Engineer: This site mixes greasy helical surface with lysines and arginines, so a binder has to cover hydrocarbon while accommodating positive charge. The target is a Sel1 repeat family protein from Pseudomonadota, possibly just one domain, and the binder is an 83-residue minibinder.

Target: MKWYQASADKGEAWSQLSLGRMYELGQGVAQNYVEAANWYGKAAKQGLANAEYNLGSMYERGAGFPIDTRRASLWYGKAALKGLETAAKAFRRLKAASQQK

Starting binder: SSEEIFEKLEKLMEELGISEDEFVEYFFNLDKFLEASQERIKRLEEELKDEDEEISEDKILALVEPQYEMLQAIKELRREFDQ

Backbone model:
């Protein structure tokens, strides 16, 4: 925990992703979606596709945010355009859902 | 069908400002298309950094969607050429 925190504070994107995951899952810390979203957001701003996907997933589920499928699509689409297939699948799913009556 | 894919690609190329020469490059090098797509997004994000967050997010998503559609169309067309 302490090592992830120090590296994440220095801006290391993979450490920020890992710390976000720990907070989302409550692993080694009490679960805290607000903290998870904050750390994922920092990693996502550095262009880390897995963090973009995780942040999108939180918006889609309303974990730490009100449900916001437009923002979820934004983050999923950005990750998909980096070649992350899991994000592409999520992006297609949300687009198909938004086009149904 | 191939005709539907080409019509979709022509519309997307016009929307994104992509020339025929650029399209040929992207068709044969998909990584180049992904790189160009990310550069368009970065450029727009910088242009919109002083705008309201919700407005800027809507505009970025409006750029993401056609680029993703073009990516899928290129992949589909490439699959037909490999047949």
């Amino acid at each position: 925990m302490k090592w992830y925190q120090a590296s994440a504070d220095k801006g290391e994107a993979w450490s920020q992703l890992s710390l976000g995951r720990m907070y989302e899952l409550g692993q080694g810390v009490a679960q805290n979606y607000v903290e998870a979203a904050n750390w994922y957001g920092k990693a996502a701003k550095q262009g880390l596709a897995n963090a973009e996907y995780n942040l999108g997933s939180m918006y889609e589920r309303g974990a730490g945010f009100p449900i916001d499928t437009r923002r979820a699509s934004l983050w999923y689409g950005k990750a998909a355009l980096k070649g992350l297939e899991t994000a592409a699948k999520a992006f297609r799913r949300l687009k198909a859902a938004s086009q149904q009556k | 069908s191939s005709e539907e894919i080409f019509e979709k690609l022509e519309k997307l190329m016009e929307e994104l400002g992509i020339s025929e020469d650029e399209f040929v490059e992207y068709f044969f090098n998909l990584d180049k298309f992904l790189e160009a797509s990310q550069e368009r997004i970065k450029r727009l994000e910088e242009e919109l950094k002083d705008e309201d967050e919700e407005i800027s997010e809507d505009k970025i998503l409006a750029l993401v969607e056609p680029q993703y559609e073009m990516l899928q169309a290129i992949k589909e067309l490439r699959r037909e050429f490999d047949q």

Analyst: All structures and binding effects here are computed rather than measured, and may be mistaken. The binder's helix 4 lies along target L74, L81 and F91, with helix 3 alongside. Binder E45, E57 and D58 pair with target K78, R71 and R70, respectively.

Engineer: Is the I60F variant, in helix 4, predicted to bind the target worse?

Analyst: Yes, far worse by prediction. Both isoleucine and phenylalanine rest against target L74. Binder Q38 even gains a hydrogen bond to target K82, and binder E53 a salt bridge to target R71. The ring may be too bulky here, but the contacts don't explain the loss.

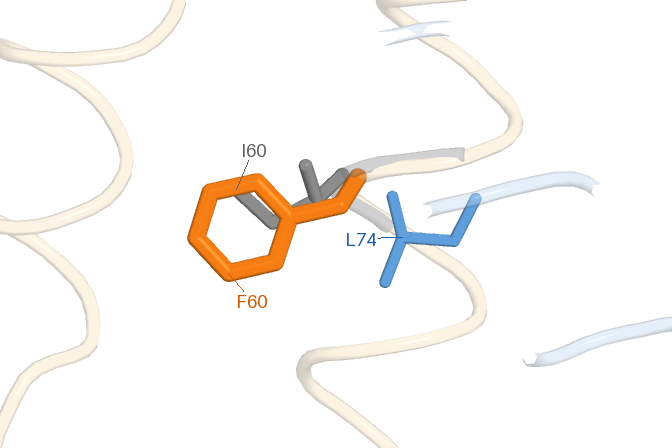
I60F beside target L74, with the old side chain gray, the new one orange and target residues blue. In every panel, a dashed line is a polar contact in that particular model; the description keeps to bonds found in a majority of the models.

Engineer: Is the variant with E45D, I60L and E69Q predicted to bind weaker than the best design so far, or stronger?

Analyst: Weaker, the prediction says. Binder E45, in helix 3, loses its salt bridge to target K78, perhaps because aspartate is one carbon shorter. Binder L60 keeps the contact with target L74, and position 69 still only grazes target K95. The broken bridge is a suspect, though no substitution is isolated.

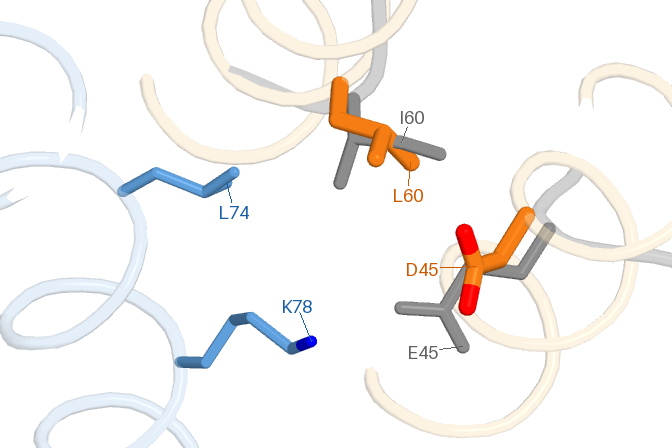
I60L and E45D with target L74 and K78.

Engineer: Quick sanity check on S37G, E45H and L71A: gain, loss, or wash?

Analyst: A large predicted loss, with no reliable placement on the target. Binder S37 and L71 originally just brush target L81. Histidine, mostly neutral, is a poor stand-in for glutamate opposite target K78, and glycine could loosen helix 3. Any of the three might contribute.

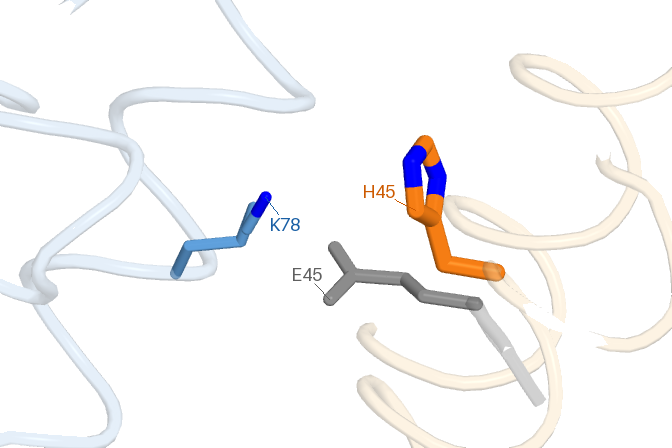
E45H with target K78.

Engineer: Evaluate the effect of E57A, L61K and E69D, all in helix 4, on predicted affinity.

Analyst: Predicted affinity falls sharply, and the binding arrangement becomes uncertain. Alanine removes binder E57's means of pairing with target R71 and covering L74. Lysine puts a charge where binder L61 lies against target S73 and L74. Either could be costly, and neither can be separated from the change at peripheral position 69.

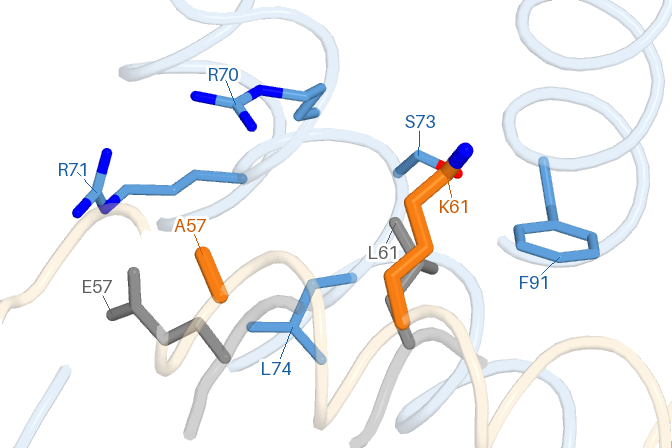
L61K and E57A with target R70, R71, S73, L74 and F91.

Engineer: Is it true that E53Y, in helix 4, would leave predicted binding unaffected?

Analyst: No, binding is expected to drop. Glutamate scarcely meets target R71, whereas tyrosine lies against it and forms a hydrogen bond. However, binder E57 loses target L74 and sits near the like-charged target D68, while binder V64 loses target L81. The new contact seems to come at the expense of existing packing.

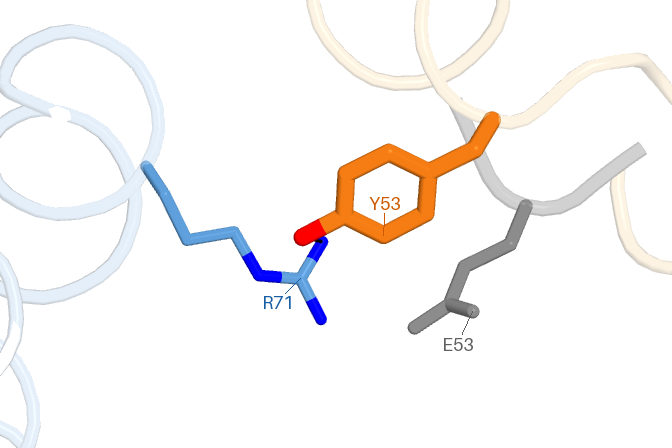
E53Y with target R71.

Engineer: Is the variant with L34Y, L61F and E69R expected to bind worse?

Analyst: Yes, it is predicted to, and the binder shifts. In helix 3, Y34 keeps little of leucine's contact with target L81. Binder F61 leaves target S73 and L74 for F91, L94, K95 and S98. Binder R69 approaches the similarly positive target R92, and binder E57 loses target R71 and L74. New contacts elsewhere apparently don't compensate.

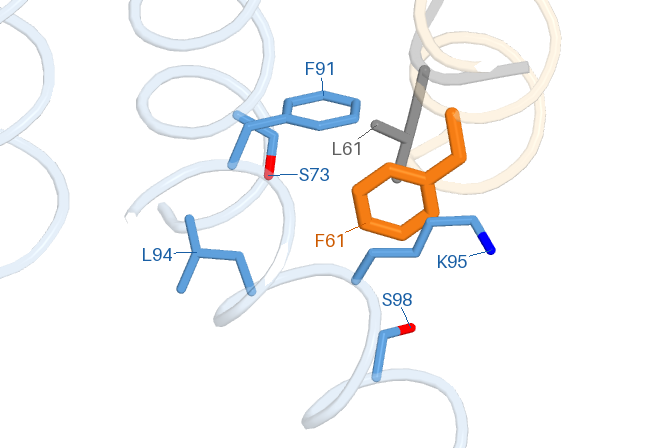
L61F with target S73, F91, L94, K95 and S98, the old binder overlaid on the new pose.

Engineer: Would the K75R variant, in helix 4, be expected to bind weaker or stronger?

Analyst: Probably neither; the predictions are roughly equal. Lysine only skims target E85, while arginine makes a salt bridge with it, and binder E53 picks up target R71. Exposed ion pairs compete with water, which may be why they add so little. The starting binder remains the best design so far.

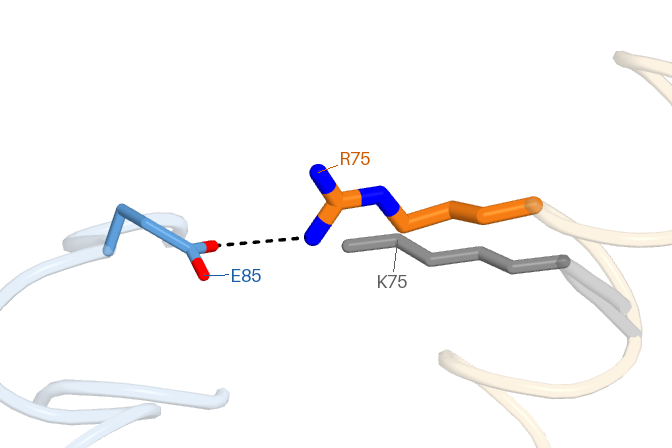
K75R with target E85.

Engineer: E45H, D58N and E69Q together: gain, loss, or wash?

Analyst: A heavy loss in the prediction, with no dependable model of the complex. Three acids go at once, including the binder's partners for target K78 and R70. That plausibly weakens attraction to this positive surface, though each substitution's share is unknown.

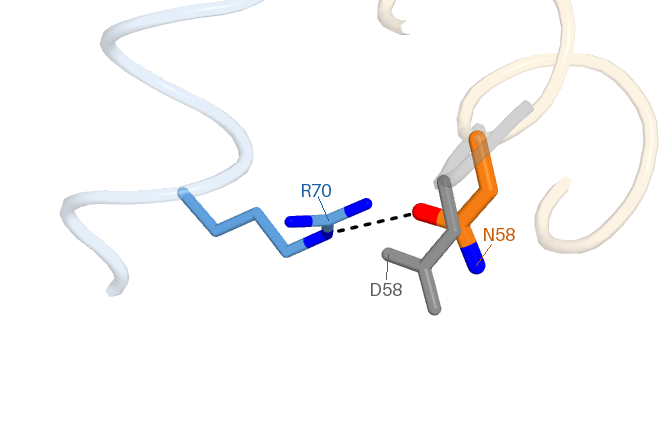
D58N with target R70.

Engineer: What do L34E, D58K and E69A do to modelled affinity?

Analyst: Computed affinity decreases. Binder E34 only brushes target L81, K82 and G83, where leucine sits firmly on L81, and binder V64 also loses its contact with target L81. Binder K58 touches target R70 without aspartate's salt bridge, and A69 makes no lasting contact. Binder E54 takes over pairing with target R70, possibly softening the charge reversal.

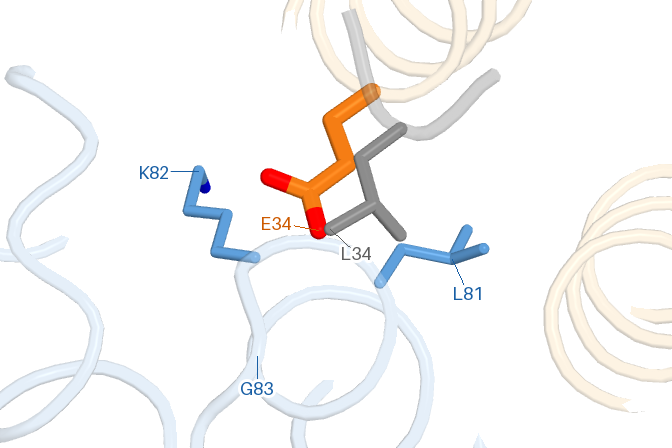
L34E with target L81, K82 and G83.

Engineer: Is it true that E14K, D21E and Q72E would leave computed binding unaffected?

Analyst: No, predicted binding rises, making this the best design so far. Binder positions 14 and 21, in helices 1 and 2, have no steady target contact before or after. Position 72, in helix 4, grazes target R92 either way. An acid near arginine could help, but the contacts don't account for the gain or single out a substitution. All three carry forward.

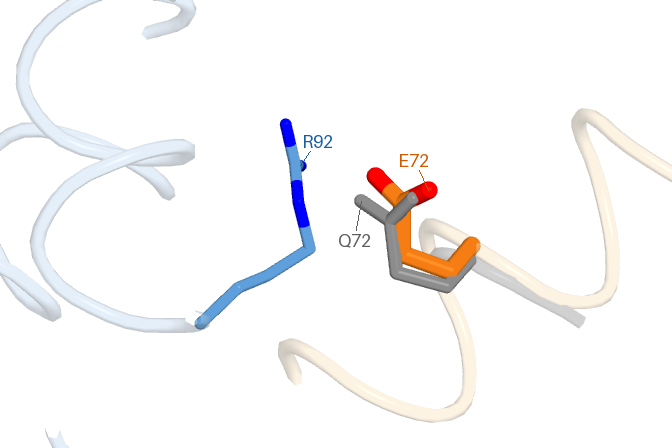
Q72E with target R92.

Engineer: On that new background, is the E45R variant expected to bind worse?

Analyst: Yes, much worse by prediction, and no convincing pose emerges. Arginine replaces the acid paired with target K78, presumably turning attraction into repulsion. Because the substitution comes alone, it is the clearest evidence that binder position 45 matters.

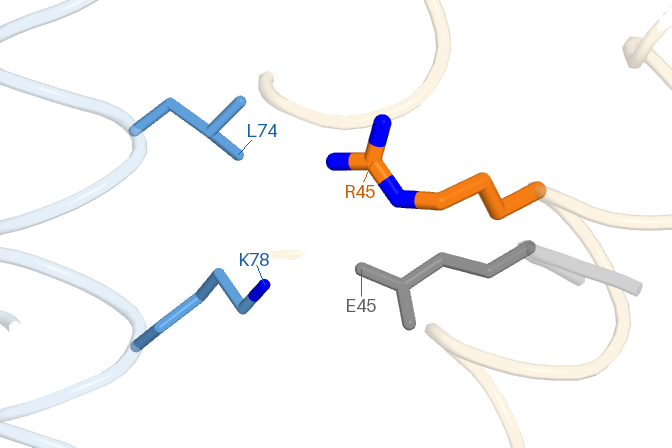
E45R with target L74 and K78.

Engineer: Would the variant with E45N, L61I and E69D be predicted to bind weaker than the best design so far, or stronger?

Analyst: Much weaker, as modelled. Neutral N45 loses the link to target K78. Binder I61 keeps target L74 but trades S73 for R70. On this background binder E69 bridges to target K95, and aspartate preserves that. Every variant lacking E45 fares worse, although isoleucine's branching could also contribute here.

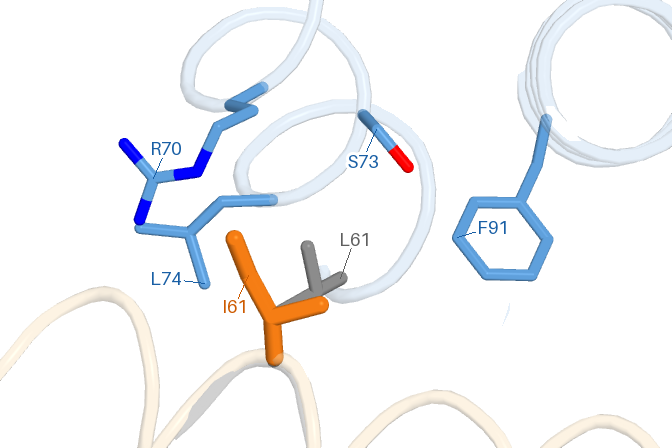
L61I with target R70, S73, L74 and F91.

Engineer: Quick check on Y68F, in helix 4: gain, loss, or wash?

Analyst: A predicted gain. Both rings nestle against target A80, A88, F91 and R92, and removing the hydroxyl forfeits a hydrogen bond to R92. My inference is that this largely nonpolar patch suits a plain ring, with the hydroxyl costing more to strip of water than its bond repays. F68 joins the best design so far.

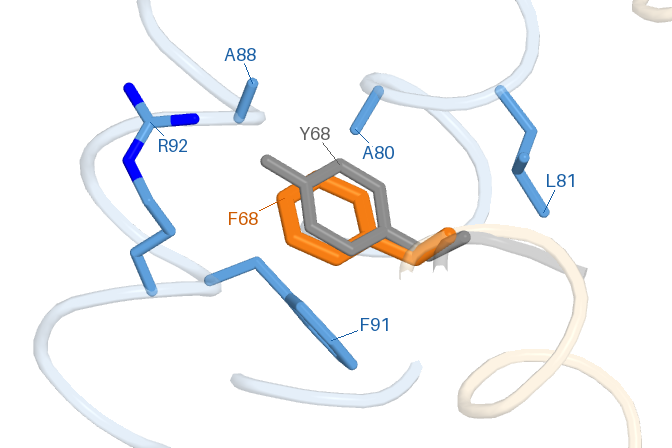
Y68F with target A80, L81, A88, F91 and R92.

Engineer: Evaluate the effect of F6M, in helix 1, on computed affinity.

Analyst: No discernible effect is predicted. Neither phenylalanine nor methionine makes a sustained target contact, so exchanging one hydrophobic side chain for another here seems to matter little. F6 stays.

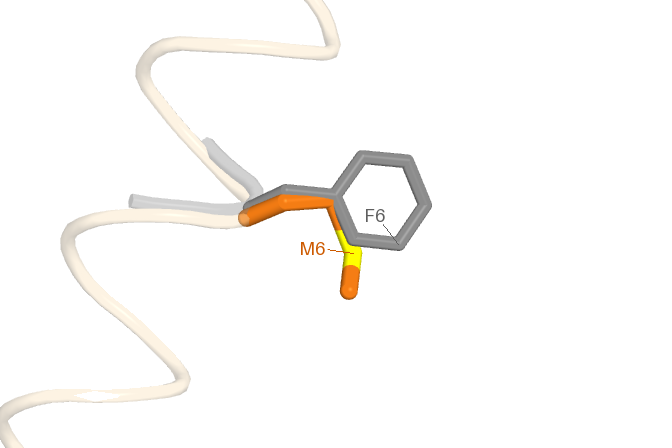
F6M, with no target residue near enough to be drawn.

Engineer: Would E15Q, F27Y and E65T leave predicted binding unaffected?

Analyst: Yes, essentially unaffected in the model. Binder positions 15 and 27, in helices 1 and 2, form no steady target contacts. In helix 4, E65 skims target F91, and threonine skims both F91 and K95. Such marginal contacts fit the flat outcome, and none of the three is kept.

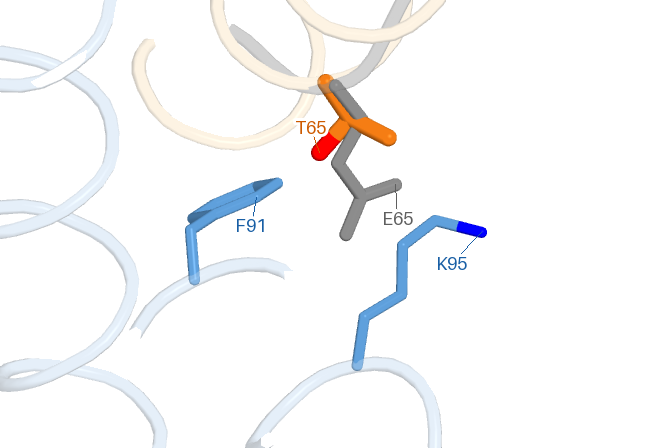
E65T with target F91 and K95.

Engineer: Is the Q38N variant, in helix 3, predicted to bind worse?

Analyst: No, it is expected to bind about equally. Both amides hydrogen-bond to the backbone of target L81 and lie against K82. Asparagine adds a hydrogen bond to K82 without evident benefit, so either length seems to serve. Q38 stays.

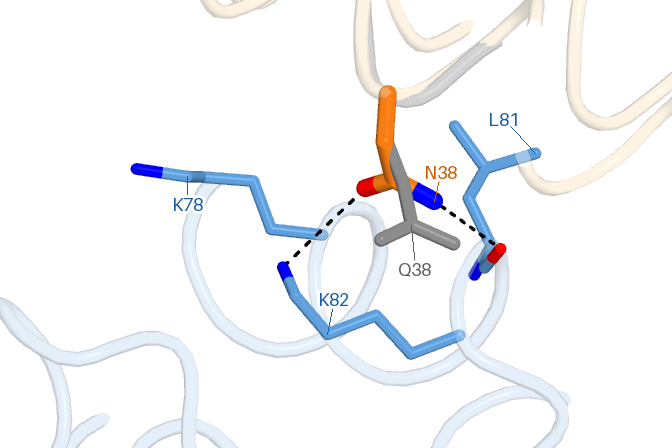
Q38N with target K78, L81 and K82.

Engineer: Would the I60V variant be expected to bind weaker or stronger?

Analyst: Probably neither; the predictions are roughly level. Valine covers target L74 as isoleucine does, despite having one carbon fewer. Set beside I60F, this suggests that the position tolerates a smaller branched side chain much more readily than a ring. I60 is retained.

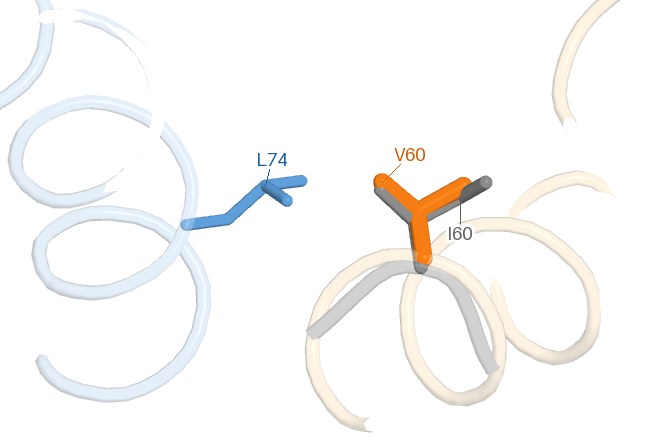
I60V with target L74.

Engineer: E54D, in helix 4: gain, loss, or wash?

Analyst: A predicted wash. Glutamate has no steady partner, while aspartate bridges to target R71. Binder E57 already pairs with that arginine, so another acid may be redundant. E54 stays.

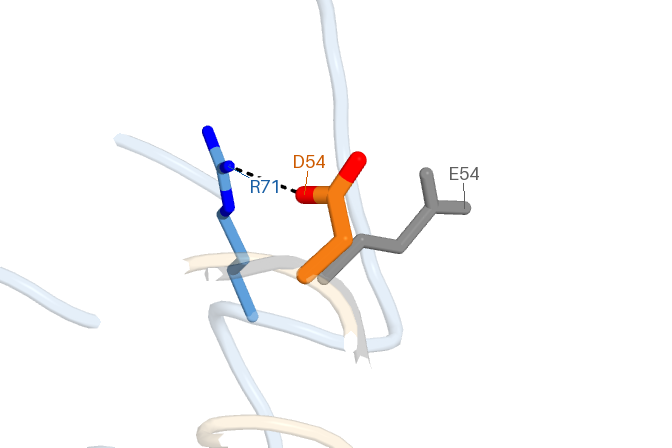
E54D with target R71.

Engineer: Which design comes out best overall?

Analyst: The one carrying E14K, D21E, Y68F and Q72E. It is predicted to bind far better than the start, with a confidently modelled interface.

Final binder: SSEEIFEKLEKLMKELGISEEEFVEYFFNLDKFLEASQERIKRLEEELKDEDEEISEDKILALVEPQFEMLEAIKELRREFDQ

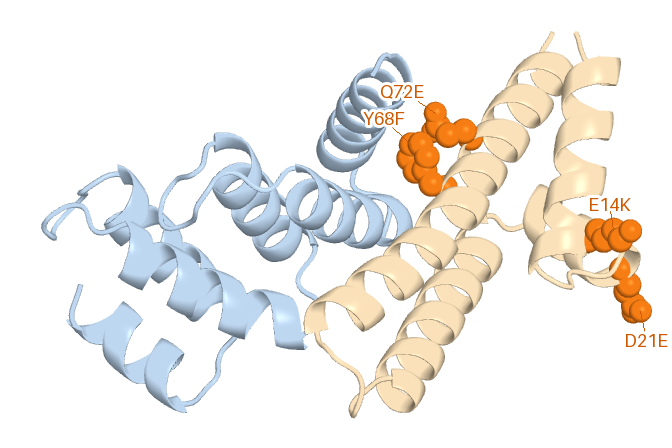
The final complex, with the target pale blue, the binder pale orange and side chains that differ from the start as orange spheres.

Engineer: So what does this target want from a binder?

Analyst: The predictions favor a hydrophobic strip bordered by acids. Binder position 68 prefers phenylalanine to tyrosine against target A80, A88, F91 and R92. Position 60 takes isoleucine or valine against target L74. Binder L34, L61 and V64 complete the cover over target L74, L81 and F91, although 34 and 61 change only in combinations and 64 is untested. Either glutamine or asparagine at 38 reaches the backbone of target L81.

Among the acids, binder E45 opposite target K78 has the strongest support. Binder E57 and D58 pair with target R71 and R70, with evidence only from combined substitutions. In the final model, binder E53, E69 and E72 also bridge to target R71, K95 and R92, and binder K75 to target E85.

The predictions argue against replacing E45, putting phenylalanine at 60 or tyrosine at 53 and, less certainly, adding charge to the hydrophobic strip. Extra polar contacts at the rim bring no clear predicted gain on their own, so they are a poor reason to disturb the packing.